A histidine set between two cysteines on a β-strand marks this site on YbgC, an acyl-CoA thioester hydrolase from Eubacteriales, for which an 84-residue minibinder was designed. All structures and binding changes below came from computational prediction rather than experiment.

Target sequence: MKKATIELRVSFADLDGMRAVYHTNHIKWFDLVRTKLLREAGFEMQRWEASDTLLPLVVCHCEYKASTAFDDLLEITAAVEEVKGKVITITYEIINKETAKLIATGFTKQVTCDENSKPFVLEEKYPELYKNLTE

Starting binder: QEDEDETKVKYYVAYDGKGFRAVIEKEHGGTVDTYIFLLGGLFKSEKGKKLFKEFLEKFAENDDKDNFDDLIDEFIDELLDLLN

Modelled complex:
Amino acid sequence: MKKATIELRVSFADLDGMRAVYHTNHIKWFDLVRTKLLREAGFEMQRWEASDTLLPLVVCHCEYKASTAFDDLLEITAAVEEVKGKVITITYEIINKETAKLIATGFTKQVTCDENSKPFVLEEKYPELYKNLTE
Amino acid sequence: QEDEDETKVKYYVAYDGKGFRAVIEKEHGGTVDTYIFLLGGLFKSEKGKKLFKEFLEKFAENDDKDNFDDLIDEFIDELLDLLN
């Protein structure tokens, strides 16, 4: 199953806000590593990422386990959990790389859609992309 | 659920001109789970909006964490049937 990892440091922009919305930061971080995973699997990101109609997210889940602070070094991992017909499930893990503390876990579910927003079975239409995600 | 920790649920549903967006926060035993449903371009029909609303009501009212994945998967199956 395909897997990707990024590292980043928590910035002031990640902590700035009149609203205490941890999930906005985690979703941004998940999206960065999701994009890397899909690019390395061979998705043409100009075609897929630039349009919500080709790989729309249905759900993003984040389970918050520990806080982060400015300049924490985070390791964020995405892994394909399952490709079931028209639905790709990707799981995520955020670890403070310096303390080994688990910060957050989560998943996304996205649907493979054509230009007319019609879902299709990935293995049937793009078998090489399917193999790159699952092998 | 009859355990000692209560599940607290907060949610917001908004229409942003492209479709429904919902954020559901579930807190259980000091752990906060967040689910964000982003169904913009997929839901332009009244049937789709109704399906999503009915799902959100069931999901928000459910406090058994083991059932969440099943509810989501069944919703996705219904969504895919609607989009065919």

In the starting model, the binder's third strand paired with that target strand: binder Val32, Thr34, Ile36 and Leu38 made backbone hydrogen bonds to target Tyr64, Cys62, Cys60 and Val58, respectively. The binder's second helix lay against target Val58, Lys109, Val111 and Pro119. Each trial mutated the running best, initially this design.

## Trial 1

Tyr35His + Ile36Val + Phe37Met + Leu39Ile was predicted to impair binding. Tyr35 had contacted target His61 and Phe107, Ile36 target Ile27, and Phe37 target Val59, while Leu39 had no stable partner. The variant could not be placed reliably. Lost nonpolar bulk along the strand may have contributed, but no single mutation could be blamed.

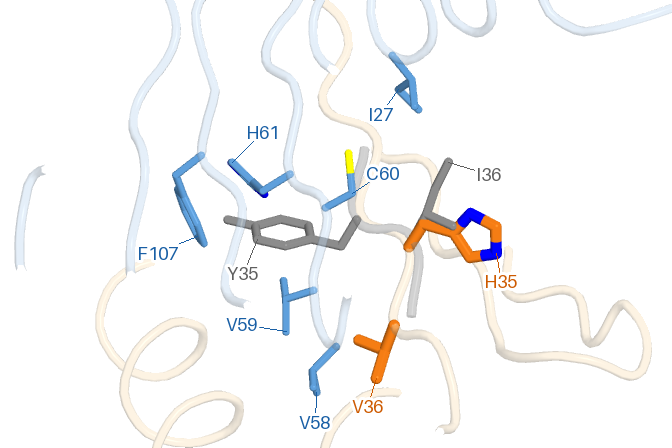
Tyr35His and Ile36Val near target Ile27, His61 and Phe107, with old side chains gray, new ones orange and target residues blue. Here and below, any dashes link polar atoms that lie close in one sampled model; the discussion ignores those that don't recur across predictions.

## Trial 2

Val32Ile was computed to be favorable and became the running best. Ile32 kept the backbone hydrogen bond to target Tyr64 and also rested against that residue, probably through its extra carbon. Binder Asp33 gained a hydrogen bond to target His61, although binder Leu42 left target Pro56.

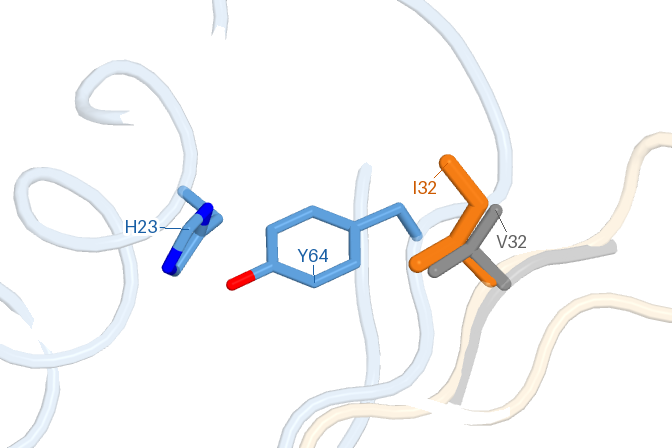
Val32Ile with target His23 and Tyr64.

## Trial 3

With Tyr35Asn, predicted affinity was lower. Asn35 still touched target His61 and hydrogen-bonded to it, but no longer reached target Phe107, and binder Asp33 lost its own bond to His61. A small amide apparently could not replace the broad aromatic surface.

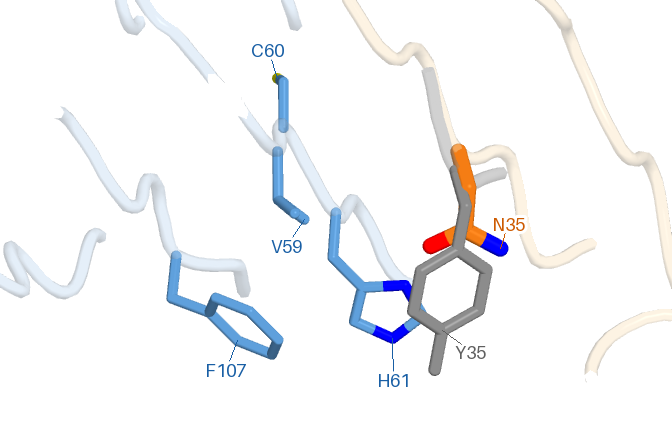
Tyr35Asn with target His61 and Phe107.

## Trial 4

Tyr35Arg + Leu38Ile + Phe75Tyr + Leu79Met was far inferior by the score. Tyr35 had covered target His61 and Phe107, Leu38 had met target Leu57, and the two helix residues had only grazed target Val58. No dependable complex emerged. Losing the ring at 35 was one plausible cause among four.

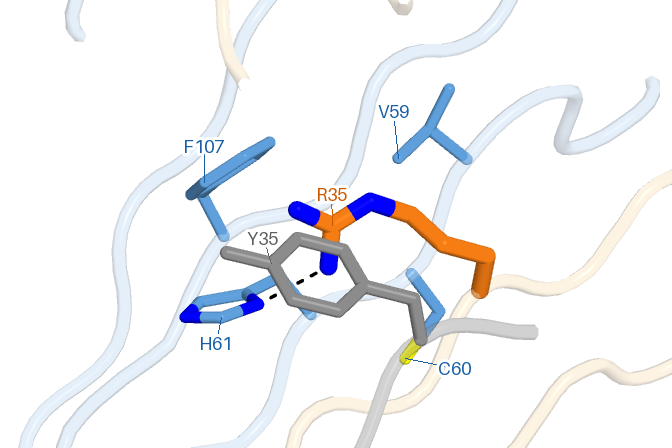
Tyr35Arg with target Val59, His61 and Phe107.

## Trial 5

Glu25Pro was predicted to improve binding and was carried forward. In the binder's second strand, Glu25 had only brushed target His23, and Pro25 had no stable partner. The binder shifted, however, and Thr31 replaced Ile32 as the backbone partner of target Tyr64, moving the strand pairing by one residue. The local contacts did not explain the gain.

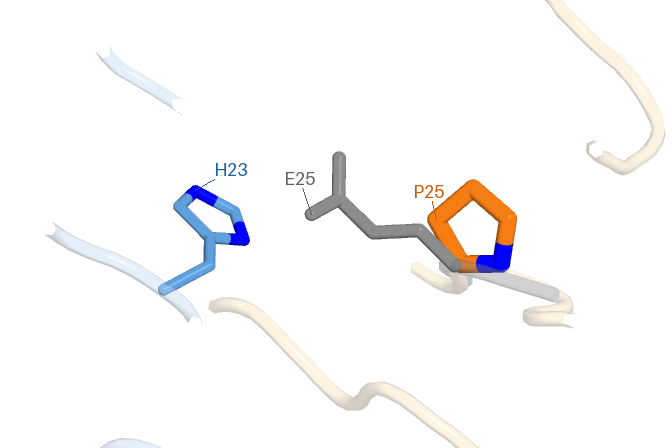
Glu25Pro with target His23.

## Trial 6

Leu38Lys was expected to give a much weaker binder. In the shifted pairing, Leu38 made no lasting target contact, yet the lysine variant could not be positioned with confidence. The contacts offered no explanation.

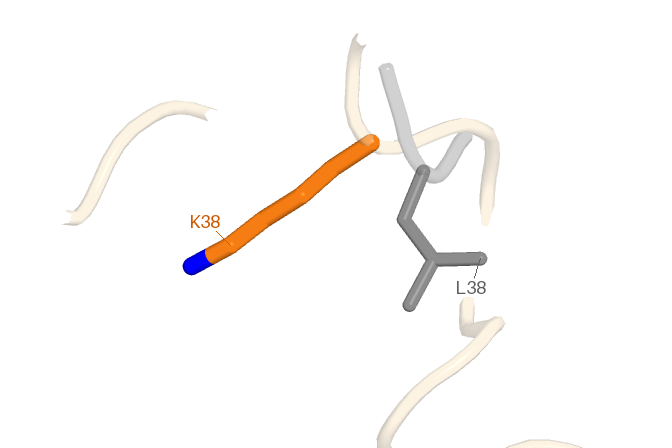
Leu38Lys, with no target residue close enough to be drawn.

## Trial 7

Phe37Tyr was computed to be strongly unfavorable. Phe37 now lay against target Leu57 and Val58 and made the backbone bond to Val58, whereas the tyrosine variant had no reliable placement. The added hydroxyl may have fitted poorly in these nonpolar surroundings.

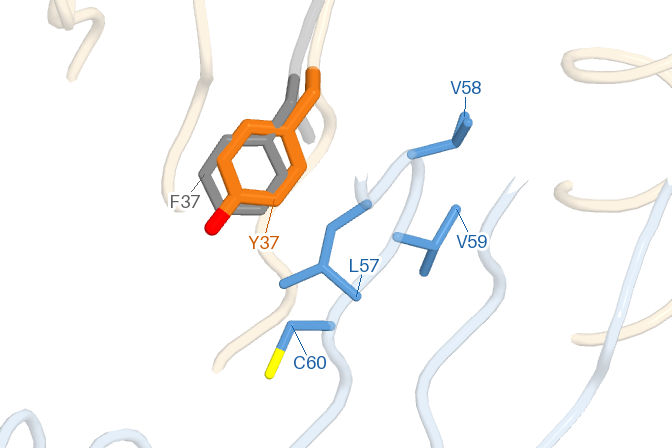
Phe37Tyr with target Leu57 and Val58.

## Trial 8

Leu80Lys lowered predicted affinity sharply. From the second helix, Leu80 had pressed against target Val111 and Pro119, and with lysine the binding mode became uncertain. Placing a charge on this hydrophobic patch, near target Lys86, was probably costly.

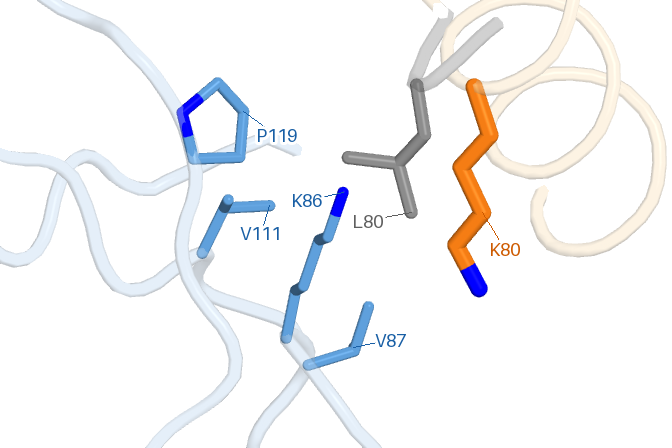
Leu80Lys laid onto the earlier design's pose, with target Lys86, Val111 and Pro119.

## Trial 9

Gly40Val was predicted to impair binding severely. This loop glycine had just skimmed target Ser117, and the variant gave no trustworthy complex. A β-branched residue may have strained the loop, though so slight a contact left the cause unclear.

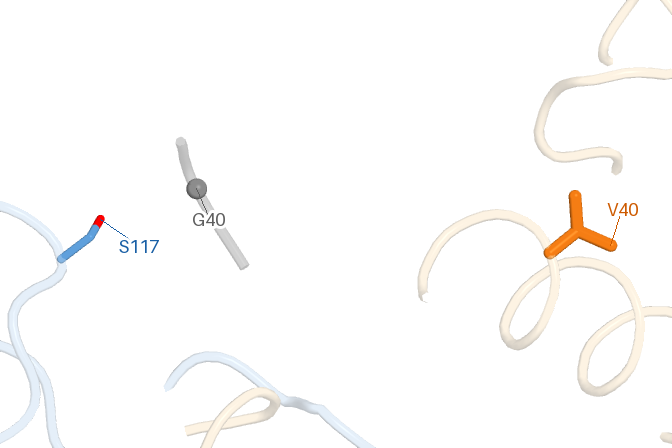
Gly40Val laid onto the earlier design's pose, with target Ser117.

## Trial 10

Phe37Met was markedly inferior by the score. No well-defined complex replaced the one in which Phe37 met target Leu57 and Val58. Methionine is nonpolar but flexible, so this result and Phe37Tyr together suggested a need for a rigid, wholly nonpolar ring.

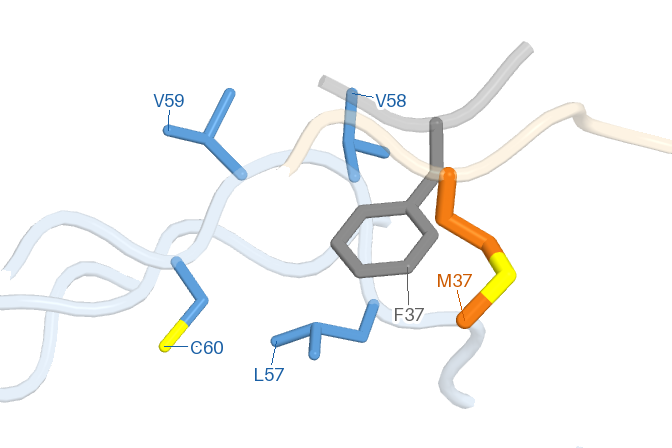
Phe37Met with target Leu57, Val58 and Val59.

## Trial 11

Asp33His raised predicted affinity and became the running best. Asp33 had hydrogen-bonded to target His23 and Tyr64 and paired with the backbone of target Cys62. His33 instead hydrogen-bonded to target His61 and lay against target Glu63. The original pairing returned, with binder Ile32 opposite Tyr64, and binder Thr31 gained a hydrogen bond to Glu63. Histidine probably suited this arrangement because it avoided aspartate's repulsion with Glu63.

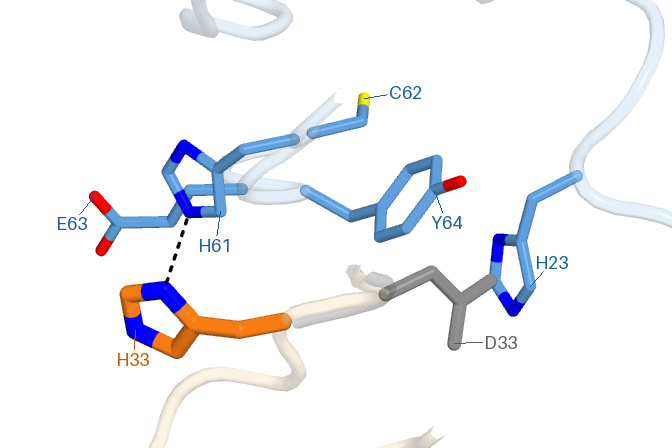
Asp33His with target His23, His61, Glu63 and Tyr64.

## Trial 12

Tyr35Val was expected to make a far weaker binder. The contacts with target His61 and Phe107 disappeared, and the strand slipped again, with Val35 bonding to the backbone of target Cys60. As with asparagine, the side chain seemed too small, and the tyrosine ring may also have helped hold the pairing.

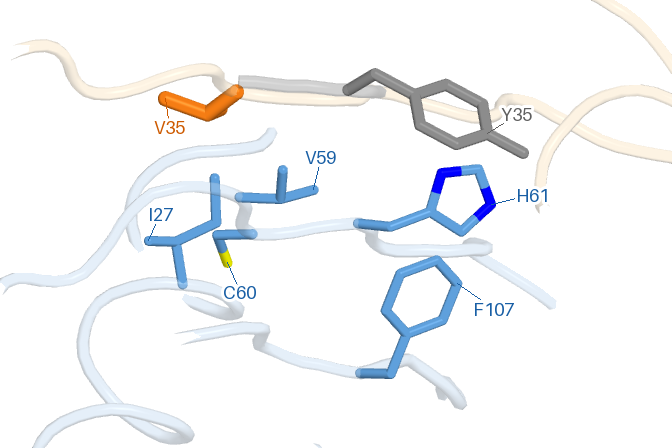
Tyr35Val with target Cys60, His61 and Phe107.

## Trial 13

Phe43Trp was computed to be highly unfavorable. Neither loop residue touched the target consistently, but the binder moved, losing Thr31's hydrogen bond to target Glu63 and the side-chain contacts of Ile32 and Thr34 with target Tyr64. The larger ring may have acted indirectly, through the binder's own fold.

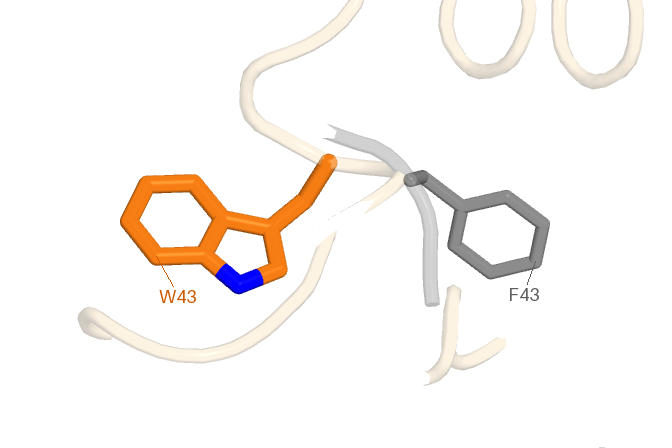
Phe43Trp, with the old binder laid onto the new pose and no target residue close enough to be drawn.

## Trial 14

Glu6Pro + Glu27Arg + Leu38Lys + Gly40Pro was superior by the score, and all four were retained. Positions 6 and 27 stayed off the interface. Lys38 kept leucine's contact with target Leu57 and backbone bond to target Val58, and added side-chain contact with Val58. Pro40 met target Pro56, where glycine had no partner, and binder Lys18 reached target Asp52. Proline may have stiffened the loop, but no mutation could be credited individually. Lys38 had fared badly alone in the shifted pairing, so its effect appeared to depend on context.

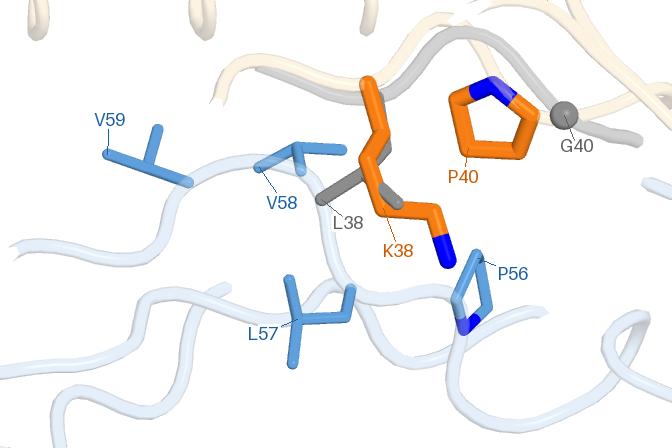
Leu38Lys and Gly40Pro with target Pro56, Leu57 and Val58.

## Trial 15

With Thr31Pro, predicted affinity was much lower. Pro31 still touched target Glu63 but lost threonine's hydrogen bond to it, and binder Lys18 left target Asp52. Proline has neither a hydroxyl nor a backbone NH to donate, which probably mattered beside this carboxylate.

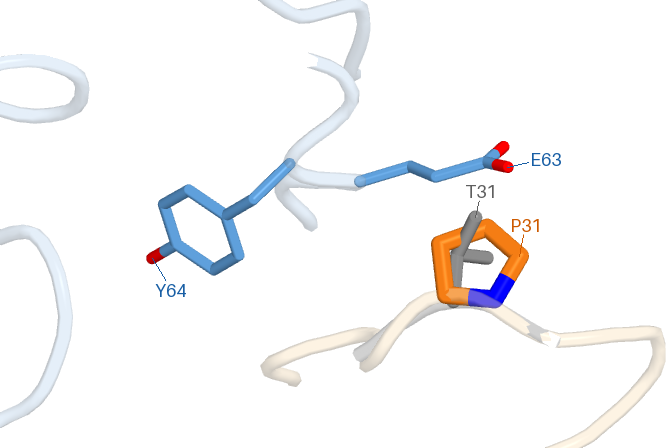
Thr31Pro with target Glu63 and Tyr64.

## Trial 16

Asp63Glu left predicted affinity essentially unchanged and was not kept. This binder loop position had no stable target contact with either acid, and the charge was conserved. Binder Leu42 lost contact with target Ser117 at little apparent cost.

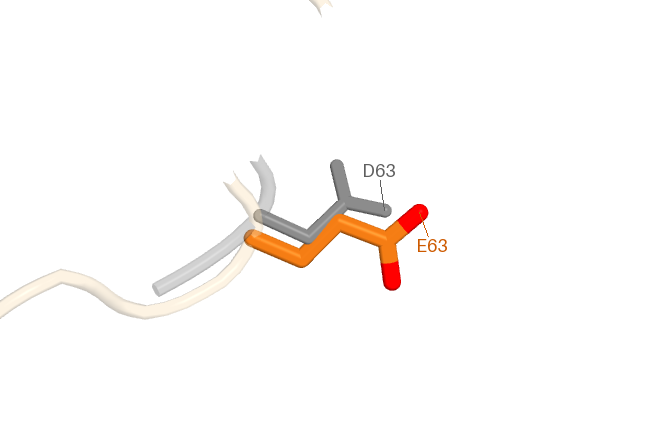
Binder Asp63Glu, with no target residue close enough to be drawn.

## Trial 17

His33Leu + Ile36Met + Leu42Val + Phe43Gln was predicted to impair binding greatly. Leu33 stayed against target His61 and Glu63 but lost the hydrogen bond to His61. Met36 kept its backbone bond, while its side chain moved from target Ile27 to Cys60. The shorter Val42 gave up target Pro56, Cys113 and Ser117, and position 43 remained unengaged. Binder Thr31 also lost its bond to Glu63. Any of these losses could have contributed.

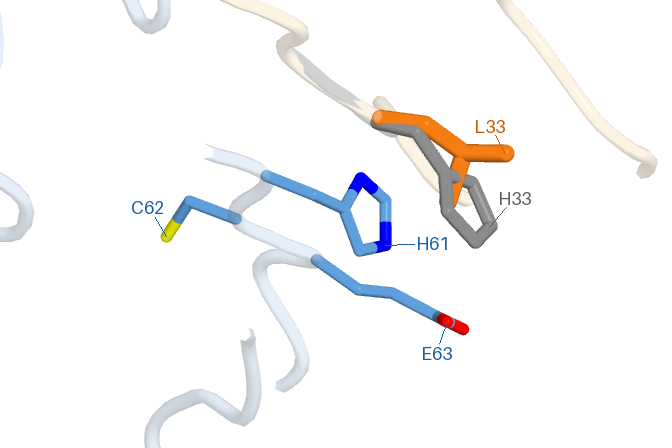
His33Leu with target His61, Cys62 and Glu63.

## Final design

The overall best came from trial 14 and carried Glu6Pro + Glu25Pro + Glu27Arg + Val32Ile + Asp33His + Leu38Lys + Gly40Pro. It was expected to be a much stronger binder than the start, and its interface was modelled with confidence.

Final binder: QEDEDPTKVKYYVAYDGKGFRAVIPKRHGGTIHTYIFKLPGLFKSEKGKKLFKEFLEKFAENDDKDNFDDLIDEFIDELLDLLN

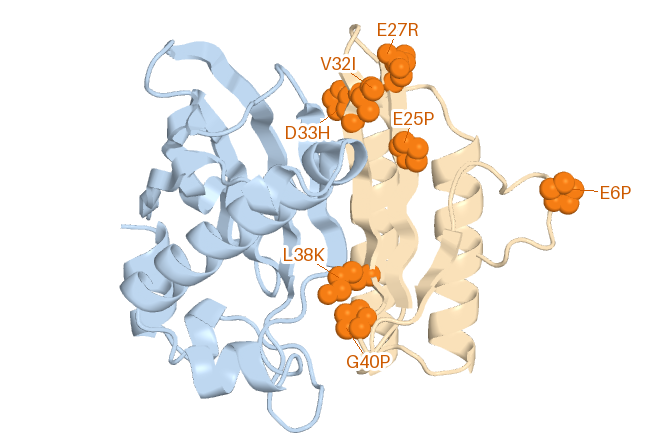
The whole final complex, with the target pale blue, the binder pale orange and side chains that differ from the start as orange spheres.

## What the target wants

The predictions favored a strand pairing binder positions 32, 34, 36 and 38 with target Tyr64, Cys62, Cys60 and Val58. Along it, they favored hydrogen-bonding side chains at 31 and 33, threonine for target Glu63 and histidine for target His61, and isoleucine at 32 against target Tyr64. Tyrosine at 35 and phenylalanine at 37 outperformed every replacement tried, though 37 was tested alone only in the shifted pairing. On the helix, they favored hydrophobic Leu80 over target Val111 and Pro119. Support for nonpolar Ile36 and Leu42, and for Lys38 and Pro40, was less direct, coming from combined mutations.

The predictions disfavored small residues at 35, an acid at 33 beside target Glu63, proline at 31, valine at 40, tryptophan at 43 and lysine at 80. Because even mutations outside the interface moved the modelled binder, the strand pairing was worth checking after every change.